# Side-chain changes in a minibinder against a nuclear transport factor 2 family protein

The target, a nuclear transport factor 2 family protein from Alphaproteobacteria: MEYWNCGANGRSGARGGNMTDKEIATRLRRLEDREEIRVLVALYSKHVDDHDFSALATLWAPDARYSWKDSPDVTIGGEKVAALLKSRIEPTGPSFHVNHDHVIEFGDDPDHATGLVCAHAETSGPTGQNMAAIRYHDRYVRHGGQWKFAERALAFLYFTPVGDYHEIMRAEHRMRLPNGKTLLAHWPTFQS

The starting binder, 63 residues long: GEVTKDELMEISDKIVKLAKENPDNAEIKELAIYSFFFMELDREEAMEELKESYDRAMELRAQ

Modelled complex:
């Protein structure tokens, strides 16, 4: 059983293997930050699927950005992002967004982080169901004591009617719309 | 090239409004759902698709 010396602020001198109170607090904050960021990402999916637009709106920083990955057409402003998402989601039927792995990275600024979320979604509309595979390219910021989205950029591997799923991974155009139009997928976008 | 994102968003918002005003009309709702995907086309193509979608939604509403 290892016993830490918790006495007197830990500033009275270094012992081999002991951390300072400041080092402990920093490491604990990083653990809490990771958990809070994971909850933020989970809440996005929950609020989207529940059509809880008022809760969804609370997740965005005031200057948040929302777009497709690398698109020059970016929605800027937390209120504008919230209004956009409500407009896109409100007419849809049941959906199921599932977040998988979440890579979180912290830089020098303790109030900022980045994330890469791998996700699948099942979505529905009046005429049928769709499947999507998505990478969310995220920036997070601590605002008012809470982690918020500073940016979320979507990169689709595919978005397809369920009926096309059996072939979608062999297709060059993996974004398929109900009016018959197709788009290139956003990834893989490997550049040599 | 002179088509702006704000102009595209304006038409998309009109389609969404029509869907909200006609909640029992599945076709108008479908036009609203997919209008946002059209915004990711080249801007002139997006404008063409959005205008066509809006005209169709207005026609459906009048029935």
């Amino acid at each position: 059983m290892e016993y830490w010396n918790c006495g007197a602020n830990g500033r009275s001198g270094a012992r081999g293997g002991n951390m300072t109170d400041k080092e402990i607090a920093t490491r604990l904050r990083r653990l809490e930050d990771r958990e809070e960021i994971r909850v933020l990402v989970a809440l996005y999916s929950k609020h989207v699927d529940d059509h809880d637009f008022s809760a969804l709106a609370t997740l965005w920083a005031p200057d948040a950005r929302y777009s497709w990955k690398d698109s020059p057409d970016v929605t800027i402003g937390g209120e504008k992002v919230a209004a956009l998402l409500k407009s896109r989601i409100e007419p849809t039927g049941p959906s199921f967004h599932v977040n998988h792995d979440h890579v979180i990275e912290f830089g020098d600024d303790p109030d900022h982080a980045t994330g890469l979320v791998c996700a699948h979604a099942e979505t529905s509309g009046p005429t049928g169901q769709n499947m999507a595979a998505i990478r969310y390219h995220d920036r997070y910021v601590r605002h008012g004591g809470q982690w918020k989205f500073a940016e979320r950029a979507l990169a689709f591997l595919y978005f397809t009617p369920v009926g096309d799923y059996h072939e979608i991974m062999r297709a060059e155009h993996r974004m398929r719309l109900p009016n018959g139009k197709t788009l290139l997928a956003h990834w893989p976008t490997f550049q040599s | 090239g002179e088509v702006t994102k704000d102009e595209l968003m304006e038409i998309s918002d009109k389609i969404v409004k029509l869907a909200k005003e006609n909640p029992d009309n599945a076709e108008i709702k479908e036009l609203a759902i997919y209008s946002f995907f059209f915004m990711e086309l080249d801007r002139e193509e997006a404008m063409e698709e959005l205008k066509e979608s809006y005209d169709r939604a207005m026609e459906l509403r009048a029935q």

The site combines nonpolar target residues, including W68, L84, P126, F159 and L177, with charged ones such as D73, R88, E90 and K181. The binder meets it with three helices, chiefly the second.

None of these binders has been made or assayed; all structures and outcomes are computed. Each step alters the incumbent, the best design so far, and every change refers to a binder position.

## K29L + R43D

K29, on helix 2, grazes target P91 and P126, while R43, on helix 3, forms a salt bridge with target D73. Built into the starting design, the pair loosens predicted binding and is discarded. No reliable pose emerges, though an aspartate facing D73 would plausibly be repelled.

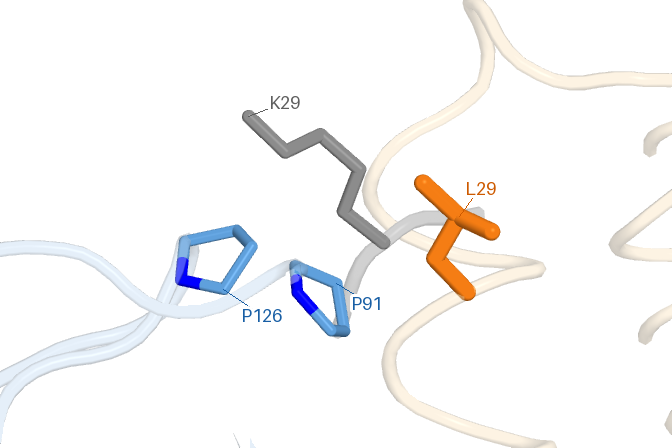
K29L beside target P91 and P126, with the old side chain gray, the new one orange and target residues blue. In every panel, a dashed line is a polar contact in that particular model; the discussion ignores those that don't recur across predictions.

## E30L

E30, on helix 2, rests against target P126 and T127 and hydrogen-bonds to the latter. The computed verdict is a loss. The binder cannot be placed with confidence, suggesting that the starting pose relies on this glutamate, whose hydrogen bond leucine cannot supply.

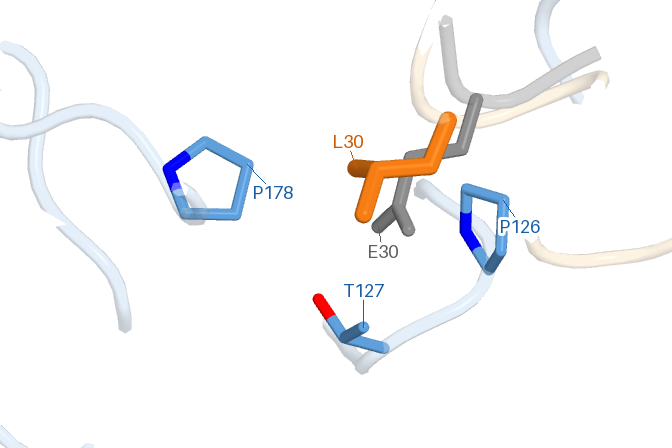
E30L with target P126, T127 and P178.

## R43P + E49L

On helix 3, R43 and E49 form salt bridges with target D73 and K181, respectively. With both replaced, modelled association is disfavored relative to the incumbent. The pose is uncertain; two charges are gone, and proline may also constrain the backbone.

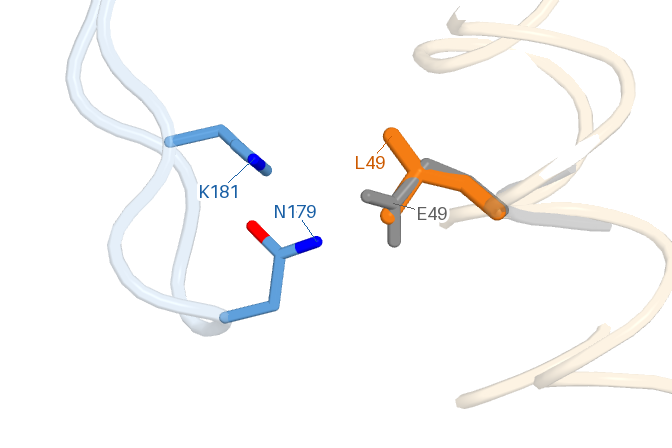
E49L with target N179 and K181.

## M9F + E30I

M9, on helix 1, only brushes target L84, while E30 bonds to target T127. This variant is dropped, as it is predicted to bind worse. It has no dependable pose, which losing E30 could explain without implicating F9.

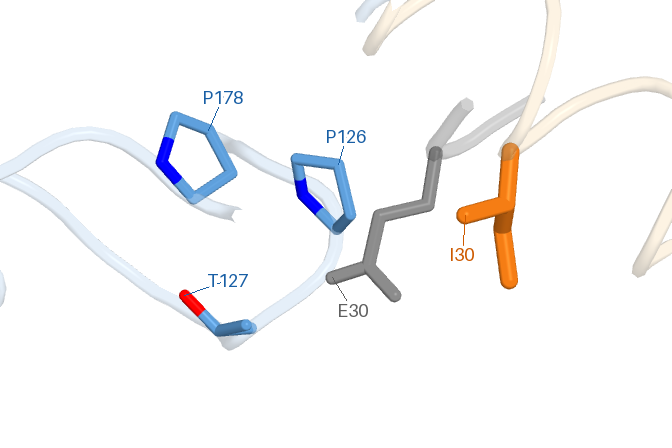
E30I near target P126, T127 and P178.

## Y34H + F37R

On helix 2, Y34 hydrogen-bonds to target N130 and touches P178, while F37 lies against target W68, F159 and L177. Predicted affinity goes down. The geometry is unresolved, but placing arginine's charge among those nonpolar groups is probably costly.

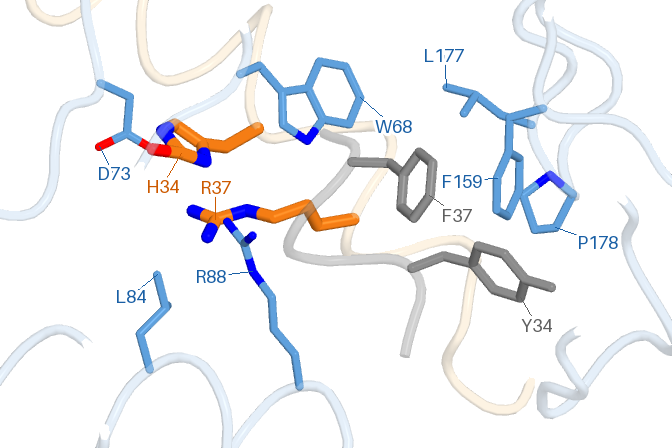
F37R and Y34H among target W68, F159, L177 and P178.

## I33R + E40Q + R43I

On helix 2, I33 contacts target P91 and T92, and E40 contacts target W68; R43 pairs with target D73. This binder underperforms the incumbent in predicted binding. No clear pose separates the three effects, although arginine may fit poorly where isoleucine packs.

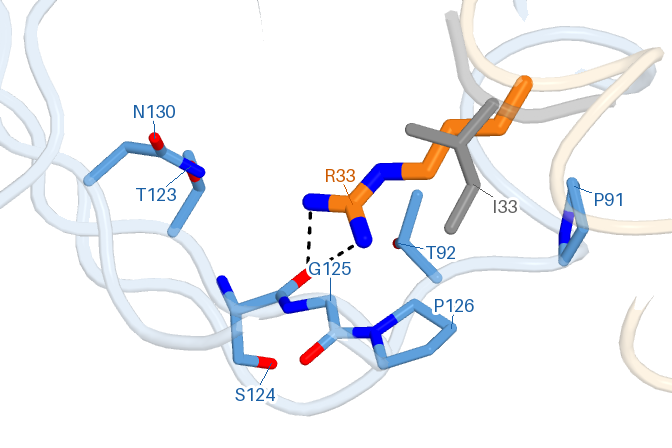
I33R with target P91, T92, G125 and P126.

## E30N + E40Q + E45M

E30 meets target P126 and T127, E40 meets target W68, and E45, on helix 3, pairs with target K181. Introduced together, the changes weaken computed binding, so the starting design remains the incumbent. The placement is unreliable, perhaps because asparagine is too short to stand in for E30 and methionine cannot form a salt bridge.

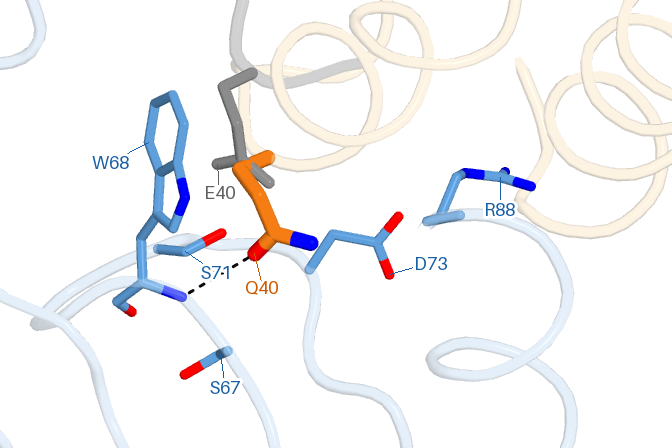
E40Q with target W68, D73 and R88.

## K5F + E40M + R43W

K5, on helix 1, touches target D73 and hydrogen-bonds to T75 and the V74 backbone. Binder E40 and R43 meet target W68 and D73, respectively. The predicted verdict is a gain, and the variant becomes the incumbent.

In a shifted pose, F5 lies against target T75, K80 and L84, and M40 reaches target W68, F156, F159, M175 and L177. W43 contacts target D73 and V74, with a backbone hydrogen bond to D73. Burying nonpolar surface probably outweighs the polar contacts lost, including binder E30's bond to target T127, but no single change can take the credit.

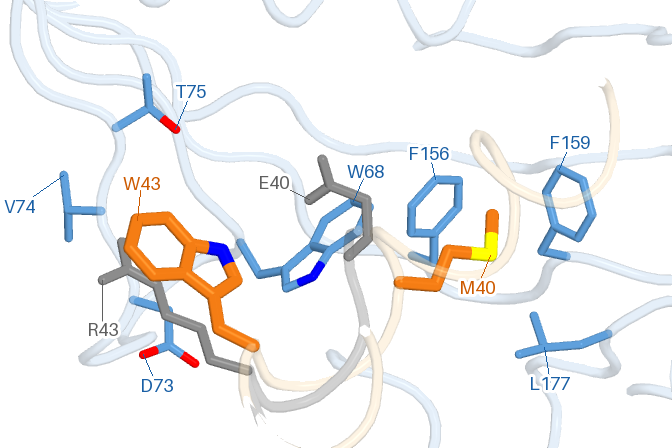
E40M and R43W with target W68, D73, V74 and F159, the old binder laid onto the new pose.

## E45N

E45 lies alongside target K181 and forms a salt bridge with it. With asparagine here, predicted association is less favorable than the incumbent's. N45 holds no lasting contact and the pose moves, suggesting that the charge pair helps anchor helix 3.

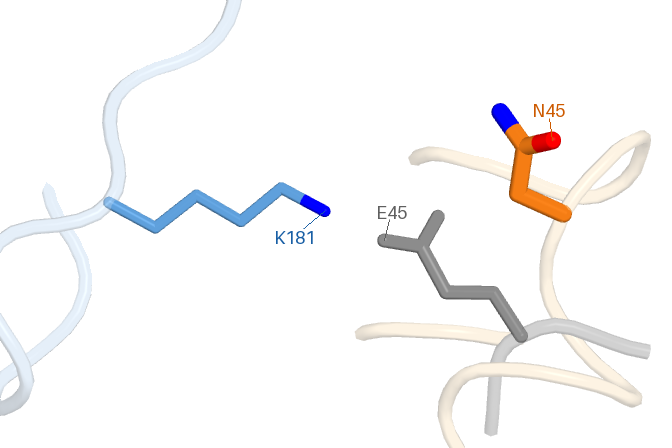
E45N beside target K181.

## L8M + I33L

L8, on helix 1, skims target R88, while I33 sits against target P91, T92 and P126. This variant is kept as the new incumbent, being predicted to bind far better.

M8 still only skims R88, whereas L33 now meets target T92, G125 and P126. Binder D13 gains a hydrogen bond to target S87, and binder Y34 and F36 reach target N179 and I89, respectively. Leucine, which branches farther from the backbone than isoleucine, may seat helix 2 better, though M8 could contribute too.

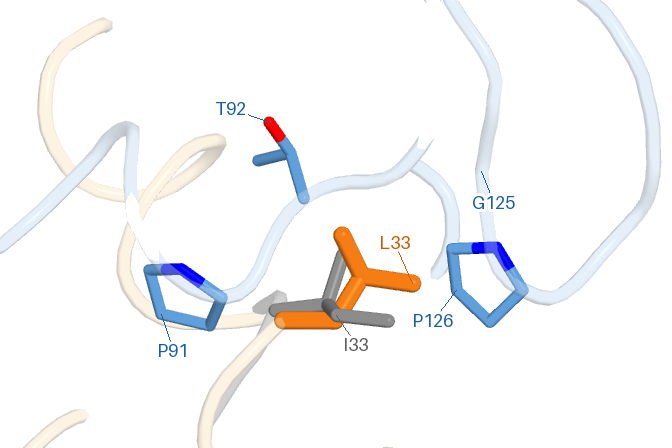
I33L with target P91, T92, G125 and P126.

## K20N + S35D

K20, on helix 1, pairs with target E90, and S35, on helix 2, has a backbone hydrogen bond to target R88. Expected affinity falls. Neither replacement keeps a steady contact, and binder E49 loses its salt bridge to target K181. These lost polar links are a likely cause; D35 finds no compensating partnership with R88.

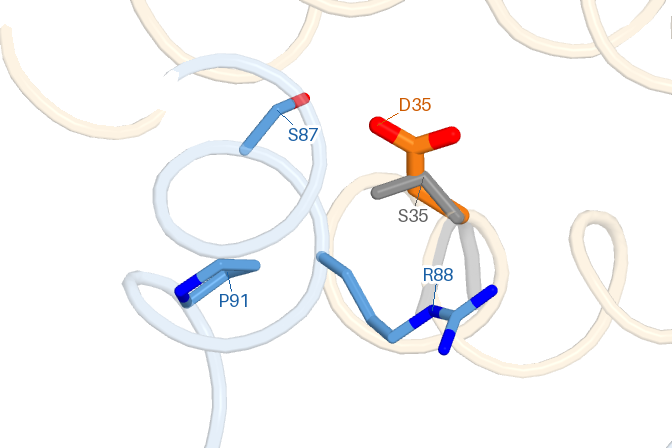
S35D with target S87, R88 and P91.

## M8A

M8 makes only glancing contact with target R88. The alanine variant falls far short of the incumbent in modelled binding. It has no trustworthy pose, and so faint a contact does not explain the loss. A larger side chain here may support the binder's own helix packing.

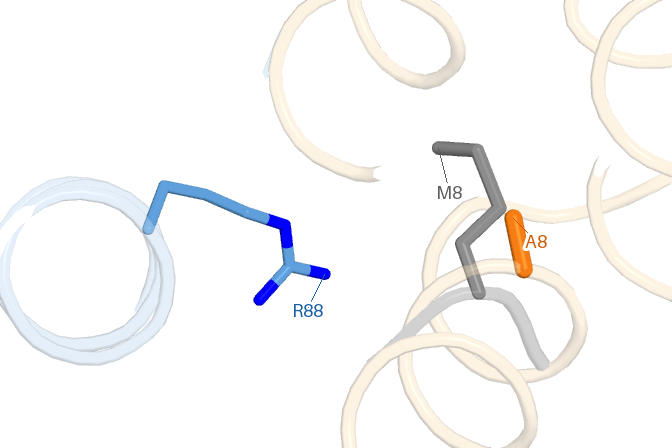
M8A beside target R88.

## F5L + M40N + W43R

F5 contacts target T75, K80 and L84, M40 occupies the cluster around target W68, and W43 covers target D73 through T75. Placed in the incumbent, the changes greatly loosen predicted binding.

As the pose shifts, L5 touches target D73 and R43 forms a salt bridge with it. N40 hydrogen-bonds to target H186 but keeps only W68 from the cluster. The new polar bonds apparently cannot repay the lost nonpolar packing.

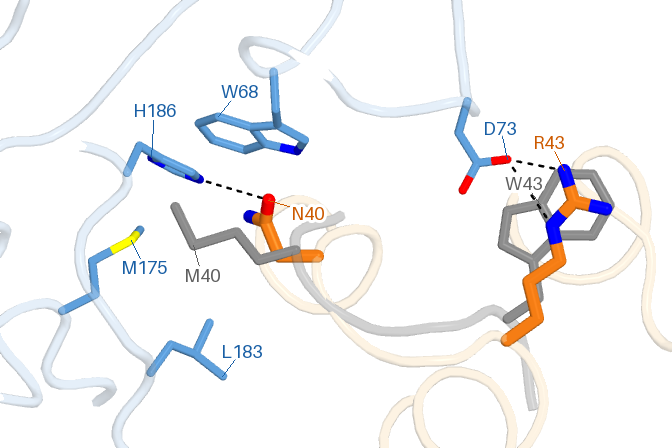
M40N and W43R with target W68, D73 and H186, the old binder laid onto the new pose.

## S35T + F36Q + L41E

S35 has its backbone bond to target R88, and neighboring F36 contacts target R88, I89 and T92. L41, in a loop, meets target L177, K181 and L183. The computed verdict is a large loss. T35 grazes R88, Q36 retains only R88, and E41 only L177, suggesting that polar groups serve these surfaces poorly.

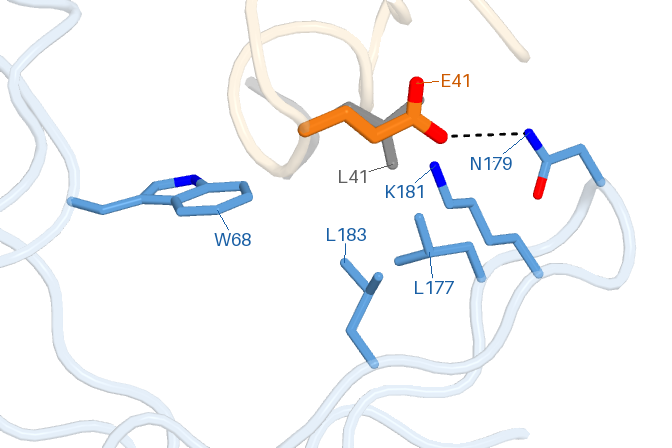
L41E with target L177, K181 and L183.

## S12Q + E49M

S12, on helix 1, hydrogen-bonds to target S87, and E49 pairs with target K181. Predicted association is strongly disfavored relative to the incumbent. Q12 and M49 merely brush target S87 and N179, respectively. Binder D6 gains a salt bridge to target K80, but binder K20 loses its own to target E90. Glutamine's bulk and the missing charge may both matter.

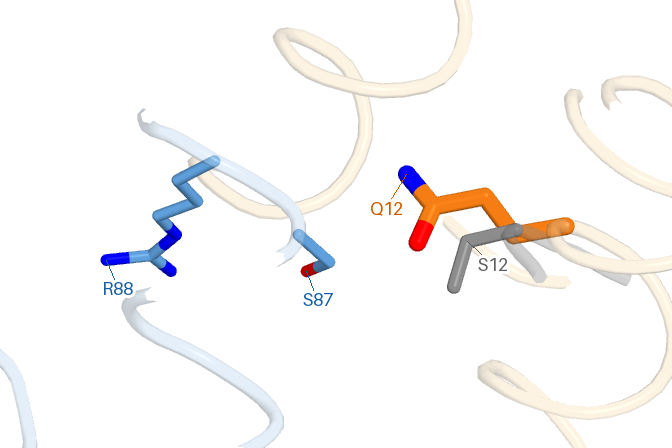
S12Q with target S87 and R88.

## F5G

F5 lays its ring against target T75, K80 and L84. The variant is dropped, with far worse binding predicted. No credible pose remains, probably because glycine removes that packing and may also fray helix 1.

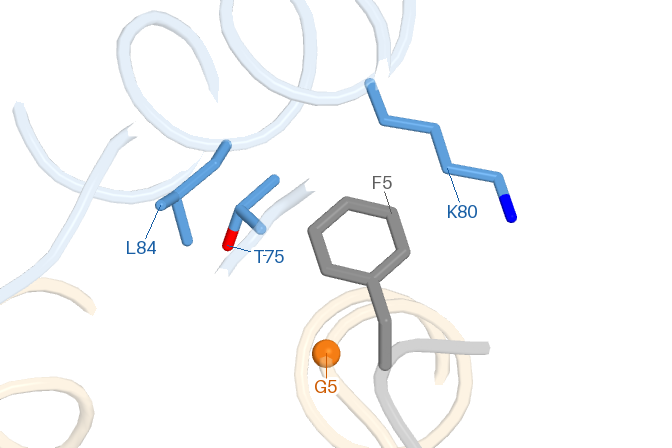
F5G with target T75, K80 and L84, the variant laid onto the earlier design's pose.

## S35T

S35 engages target R88 through a backbone hydrogen bond. Predicted affinity goes up, and the change is carried forward. T35 keeps that bond, while binder Y34 gains one to the backbone of target P178 and binder S12 loses one to target S87.

This exchange does not clearly explain the gain, though the added methyl may subtly adjust helix 2. The result does point to F36Q, L41E or both as the source of the earlier loss with S35T.

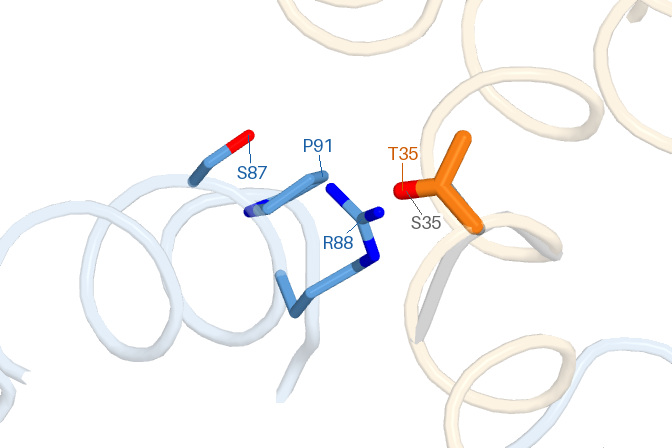
S35T with target S87, R88 and P91.

## K5F + L8M + I33L + S35T + E40M + R43W

The best design overall carries these six changes: GEVTFDEMMEISDKIVKLAKENPDNAEIKELALYTFFFMMLDWEEAMEELKESYDRAMELRAQ

It is predicted to bind far better than the starting design, and its interface is modelled with confidence.

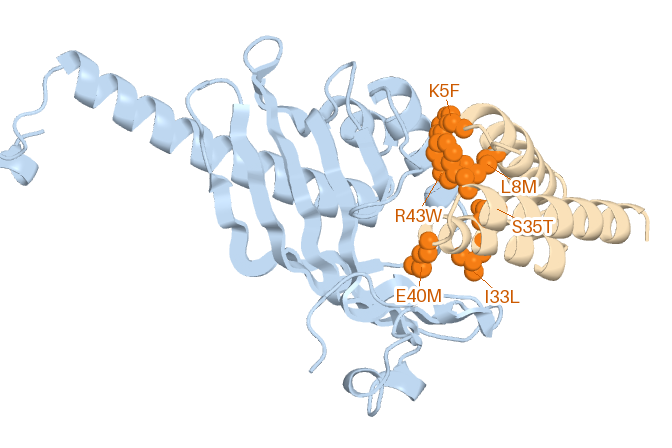
The final complex, with the target pale blue, the binder pale orange and side chains that differ from the start as orange spheres.

The predictions favor a broad nonpolar binder face. It places an aromatic ring at position 5 against target L84, with L33, Y34, F36 and F37 along helix 2, M39 and M40 against target W68, and L41 against target L177. Tryptophan suits position 43, although it, like L33 and M40, is supported only in combination.

Around this face, the predictions favor complementary charges: binder K20 for target E90, and binder E45 and E49 for target K181. They also prefer threonine at binder position 35, a sizable nonpolar residue at 8, probably a small polar one at 12 and, at least in the starting pose, glutamate at 30. The changes to avoid are stripping the side chain from 5 or 8, neutralizing the partners of target K181, and putting polar or charged groups into the nonpolar face.